# Editing a nanobody against a Meiothermus HAD hydrolase

The target was a hydrolase of the haloacid dehalogenase (HAD) family from Meiothermus. The site spanned helices bearing aromatic, aliphatic and acidic side chains, along with neighboring loops and strands.

Target sequence: MLEFIAFDADDTLWHNETHFCAAQERFKALMQAYLGDTYDGNHLYETEVSNLPHYGYGVKSFALSMVETAIQLTGGRISAQDIHALLELAKEMLGAPVEVLPEVEAVLDELSGDYPLLLITKGDLFDQESKILRSGLAQYFRHIEVVSEKNTHTYGKILRRCGIRPEQFVMVGNSLRSDILPPLELGAQAVHIPSPQLWAYEHVQLENLRPKAYTQLRSIGELPEWLEAQWYRPQAHSERRSA

Starting nanobody (VHH), the binder: EVQLVESGGGLVQPGGSLRLSCAASGFTFSSYIMSWVRQAPGKGLEWIGRILGNLPPEYNPSLKSLVTISRDNSKNTLYLQMNSLRAEDTATYYCARGEPRSYASGADDFEPLAYWGQGTTVTVSS

All structures and binding outcomes here were predicted by computer, and none was measured in an assay. Residues are numbered sequentially along each chain, not by an antibody scheme. Each variant was compared with the parent sequence, meaning the best design up to that point.

## 1. Ser102 to Phe and Asp109 to Pro

Editing Ser102 to Phe and Asp109 to Pro, both in CDR3, was predicted to be deleterious. Ser102 had rested against target Phe20 and hydrogen-bonded to target Glu48, while Asp109 had touched target Ser175 and Leu198. The variant could not be placed reliably on the target. Crowding by phenylalanine or a backbone constrained by proline might have been responsible.

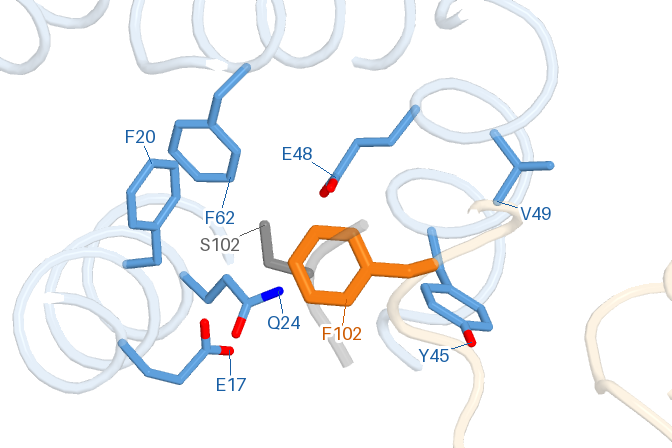
Ser102 to Phe laid onto the parent's pose, with the old side chain gray, the new one orange and target residues, including Phe20 and Glu48, blue. Throughout, dashed lines are the polar contacts of just the one model drawn; a bond that most other predictions lack is treated as absent in the text.

## 2. Arg101 to Phe

Arg101 to Phe, in CDR3, was predicted to be neutral and was not kept. The arginine had only grazed the target. Phenylalanine made a backbone hydrogen bond to target Gln24, an interaction that needs no aromatic ring. The pose shifted, trading contacts around target Asn42 and Val49 for others with no evident net gain.

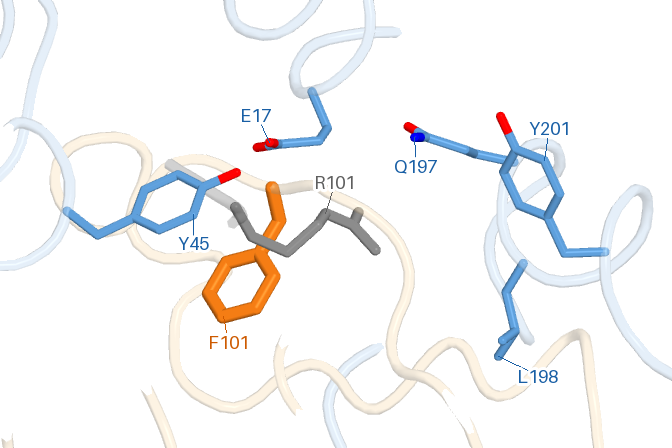
Arg101 to Phe, with target Glu17, Tyr45 and Leu198.

## 3. Tyr103 to Trp

With Tyr103 to Trp in CDR3, the variant ranked level with the parent sequence, which stayed. Tyrosine had lain against target Tyr45, Val49 and Leu52, its backbone hydrogen-bonded to target Glu48. Tryptophan kept most of this, adding a hydrogen bond to target Tyr45 but losing target Leu52. The hydrophobic patch seemed to accept a larger ring without rewarding it.

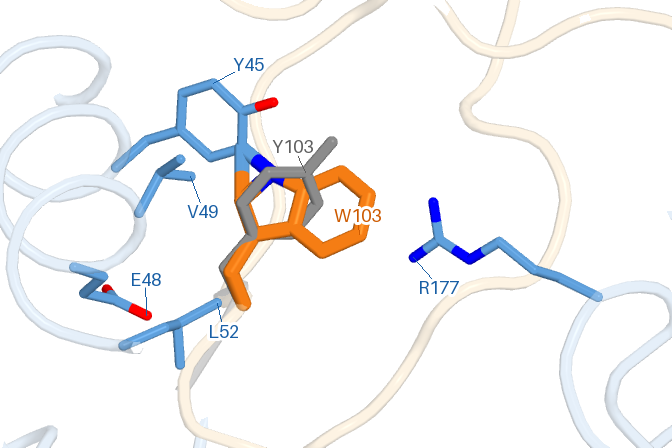
Tyr103 to Trp, with target Tyr45, Glu48, Val49 and Leu52.

## 4. Tyr103 to Trp and Gly106 to Glu

Pairing Tyr103 to Trp with Gly106 to Glu was also predicted to be neutral, and neither edit was kept. Tryptophan covered the same patch but lacked the backbone bond to target Glu48. Where glycine had made little contact, glutamate reached target Lys122 and hydrogen-bonded to its backbone. It also approached target Asp8, whose like charge may have offset that gain.

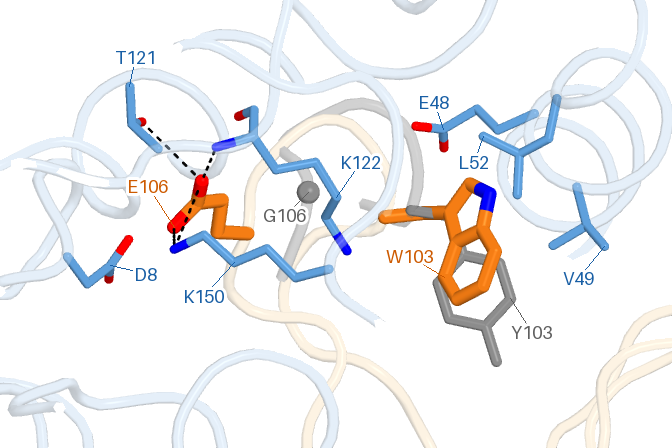
Tyr103 to Trp and Gly106 to Glu, with target Asp8, Val49 and Lys122.

## 5. Ile33 to Phe and Leu113 to Met

Ile33 to Phe in CDR1, together with Leu113 to Met in CDR3, ranked higher and became the parent sequence. Phenylalanine met target Tyr45 as isoleucine had, and methionine, like leucine, only brushed target Tyr201. An aromatic partner may suit that exposed Tyr45, but the contacts did not explain the gain, and neither edit was tested alone.

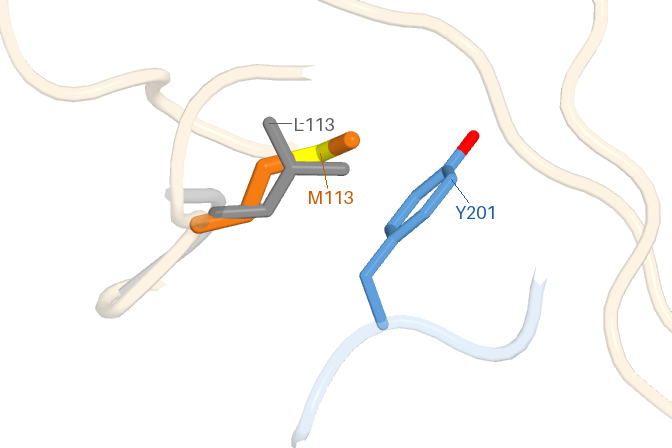
Leu113 to Met beside target Tyr201, with the old binder laid onto the new pose.

## 6. Ser102 to Ala and Tyr103 to Trp

The variant carrying Ser102 to Ala and Tyr103 to Trp ranked lower. Alanine stayed against target Phe20 but lost target Phe62 and, having no hydroxyl, the hydrogen bond to target Glu48. Tryptophan gave up packing against target Glu48 and Leu52. Because tryptophan had been neutral earlier, the missing serine was the likelier cause, though the parent sequence had since changed.

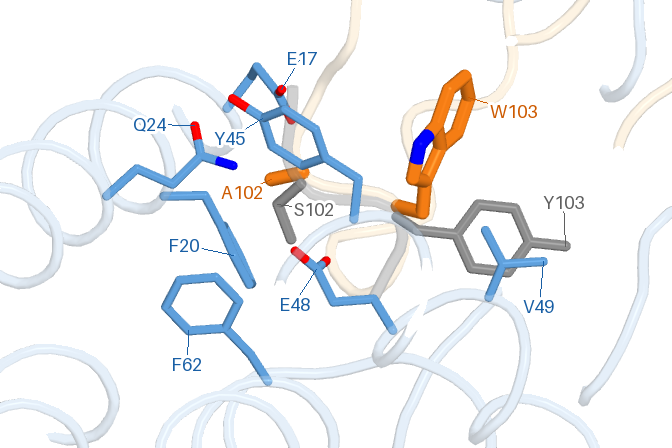
Ser102 to Ala and Tyr103 to Trp, with target Phe20, Tyr45, Glu48 and Phe62.

## 7. Ser105 to Tyr

Ser105 to Tyr, in CDR3, was predicted to be strongly deleterious. Serine had hydrogen-bonded to target Glu17 while tucked against target Phe20. With tyrosine, no dependable binding mode emerged. Both residues carry a hydroxyl, but tyrosine holds it at the far end of a ring that probably did not fit.

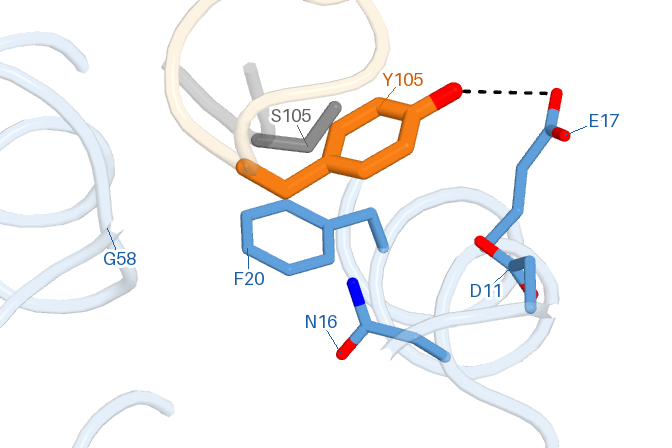
Ser105 to Tyr, with target Asn16, Glu17 and Phe20.

## 8. Leu52 to Phe

Changing the binder's Leu52 to Phe, in CDR2, was predicted to be beneficial, and the edit was carried forward. Both side chains contacted target Asn42 and Tyr45, so the broad, flat ring may simply have covered that surface better. Elsewhere, binder Ser30 gained a hydrogen bond to target Asp40, and binder Pro112 reached target Gln197.

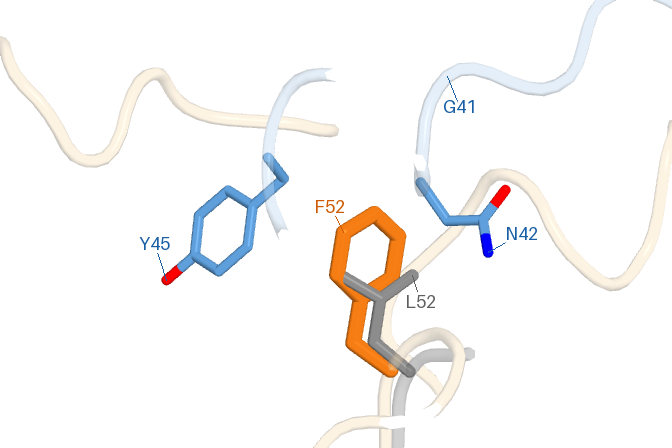
Binder Leu52 to Phe, with target Gly41, Asn42 and Tyr45.

## 9. Leu55 to Lys and Ser105 to Phe

Leu55 to Lys in CDR2, combined with Ser105 to Phe, ranked far lower. Leucine had covered target Tyr45, Glu46 and Val49, and serine had bonded to target Glu17. The variant's placement was too uncertain to assign new contacts. The result echoed the earlier ring at binder position 105, although replacing a hydrophobic contact with lysine could also have contributed.

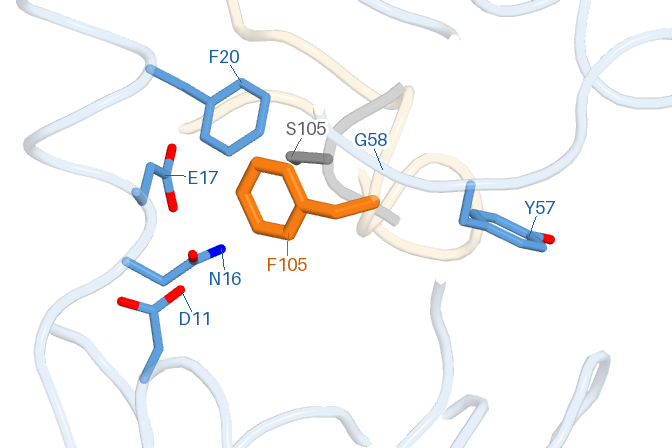
Ser105 to Phe, with target Glu17, Phe20 and Tyr57.

## 10. Tyr103 to Leu and Ala107 to Val

The CDR3 edits Tyr103 to Leu and Ala107 to Val were jointly predicted to be beneficial, and both entered the parent sequence. Leucine let go of target Tyr45 but kept target Val49, Leu52 and the backbone bond to Glu48, suggesting that this patch needed no ring. Valine only skimmed target Asp11 and Glu17.

The pose also shifted, and binder Thr28 took over from Ser30 and Ser31 in hydrogen-bonding to target Asp40. The gain could not be assigned to either edit alone.

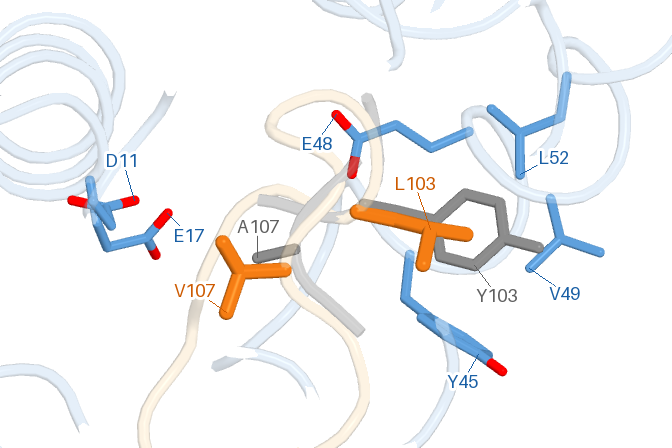
Tyr103 to Leu and Ala107 to Val, with target Glu17, Glu48, Val49 and Leu52.

## 11. Pro100 to Tyr

Pro100 to Tyr, in CDR3, ranked far below the parent sequence. Proline had nestled against target Gly41 and Asn42, whereas tyrosine found no lasting partner. Binder Thr28 lost its hold on target Asp40, and new contacts elsewhere evidently did not compensate. Proline's compact, rigid ring may have helped seat the binder against this target loop.

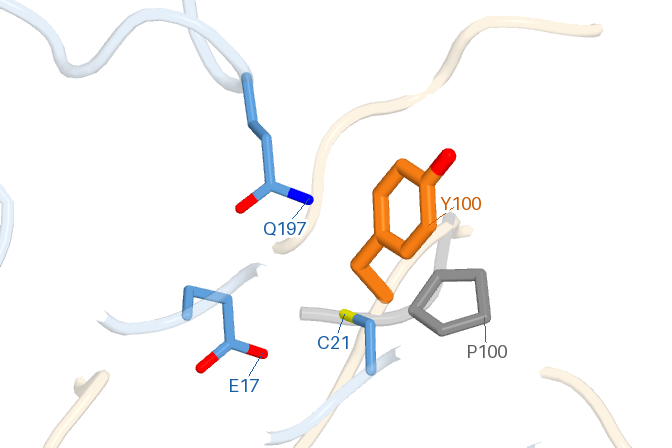
Pro100 to Tyr with target Glu17, Cys21 and Gln197, the old binder laid onto the new pose.

## 12. Ser31 to Tyr and Leu103 to Met

Together, Ser31 to Tyr in CDR1 and Leu103 to Met were predicted to be strongly deleterious. Serine's backbone hydrogen bond with target Asn42 gave way to tyrosine leaning on target Gly41. The pose moved, and binder Thr28 again lost target Asp40. Methionine retained most of leucine's contacts, which pointed toward disruption at CDR1 without proving it.

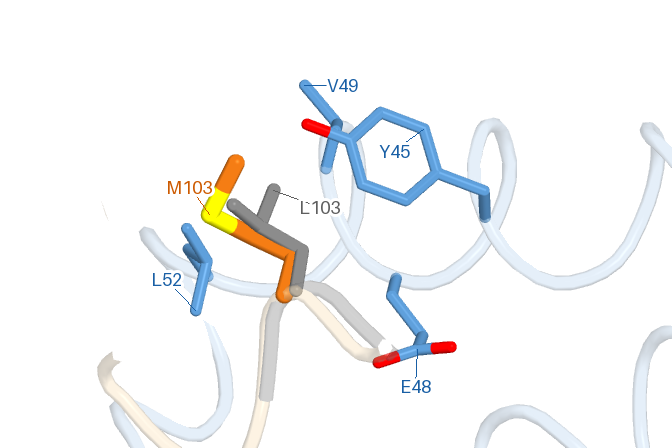
Leu103 to Met, with target Tyr45, Glu48, Val49 and Leu52.

## 13. Ala104 to Thr and Asp108 to Tyr

With Ala104 to Thr and Asp108 to Tyr in CDR3, the variant ranked far lower. Threonine preserved alanine's contacts with target Gly58, Ser61 and Phe62 and added hydrogen bonding to target Glu48. Tyrosine touched target Asp11, Glu17 and Leu198, but aspartate's salt bridge to target Arg177 was gone, as was binder Asp109's backbone bond with target Leu206. Losing the charge pair was a plausible cause, though threonine's extra bulk could not be excluded.

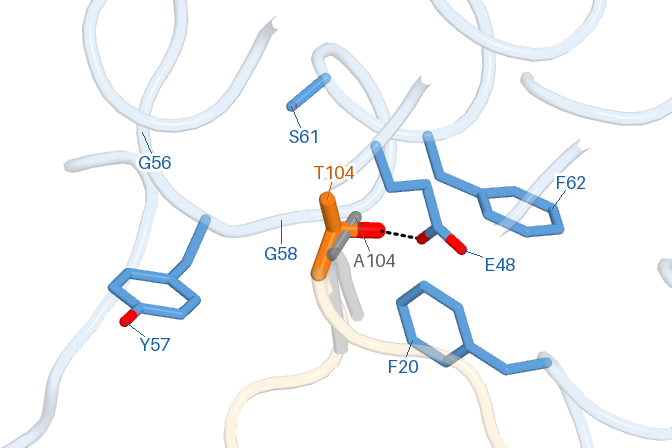
Ala104 to Thr, with target Glu48, Gly58, Ser61 and Phe62.

## 14. Ser31 to Phe and Pro112 to Leu

Ser31 to Phe in CDR1 plus Pro112 to Leu in CDR3 was predicted to be strongly deleterious. Serine had shared a backbone bond with target Asn42, and proline had sat against target His203. No trustworthy complex emerged for the variant. A ring at binder position 31 was again suspect, but removing proline might also have loosened CDR3.

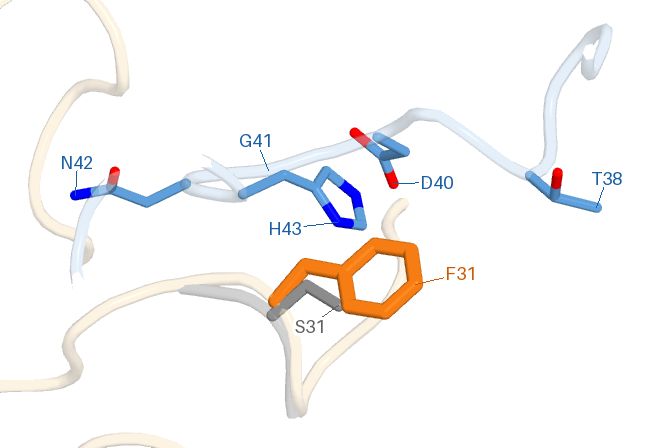
Ser31 to Phe laid onto the parent's pose, with target Asp40, Gly41 and Asn42.

## What the predictions favor

The best design was variant 10, carrying Ile33 to Phe, Leu52 to Phe, Tyr103 to Leu, Ala107 to Val and Leu113 to Met. It ranked far higher than the start, and its interface was predicted with confidence.

Final sequence: EVQLVESGGGLVQPGGSLRLSCAASGFTFSSYFMSWVRQAPGKGLEWIGRIFGNLPPEYNPSLKSLVTISRDNSKNTLYLQMNSLRAEDTATYYCARGEPRSLASGVDDFEPMAYWGQGTTVTVSS

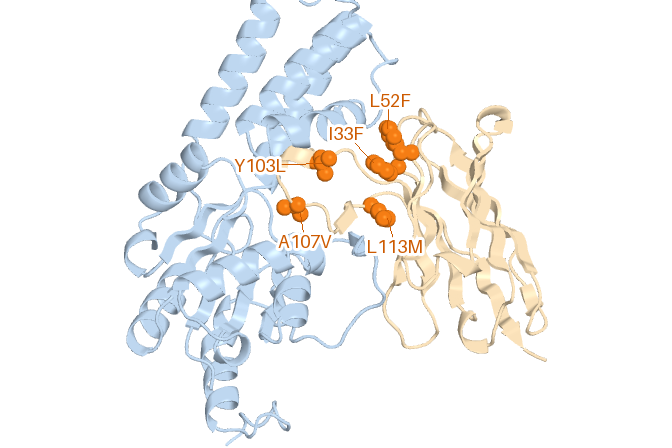
The final complex, with the target pale blue, the binder pale orange and side chains that differ from the start as orange spheres.

The predictions favored hydrophobic side chains along one target helix: phenylalanines at binder positions 33 and 52 against target Tyr45, and leucine at 103 against target Val49 and Leu52. Only the benefit of Phe52 was isolated.

CDR3 carried much of the modelled interface. Its favored form kept Ser102, Ala104 and Ser105 small, with the serines bonding to target Glu48 and Glu17, and kept Asp108 acidic opposite target Arg177. Binder residues 109 to 113 ran along target Glu202 to Leu206, making backbone hydrogen bonds supported by framework contacts. Binder Thr28, Ser31, Tyr32 and Pro100 held the target loop from Asp40 to Asn42.

The predictions argued most directly against aromatic rings at binder positions 100 and 105. Paired edits also cast doubt on rings at 31, 102 and 108, and on removing the hydroxyl at 102. Overall, they favored hydrophobic coverage around target Tyr45 and Val49, with the binder's small and polar contact residues left intact.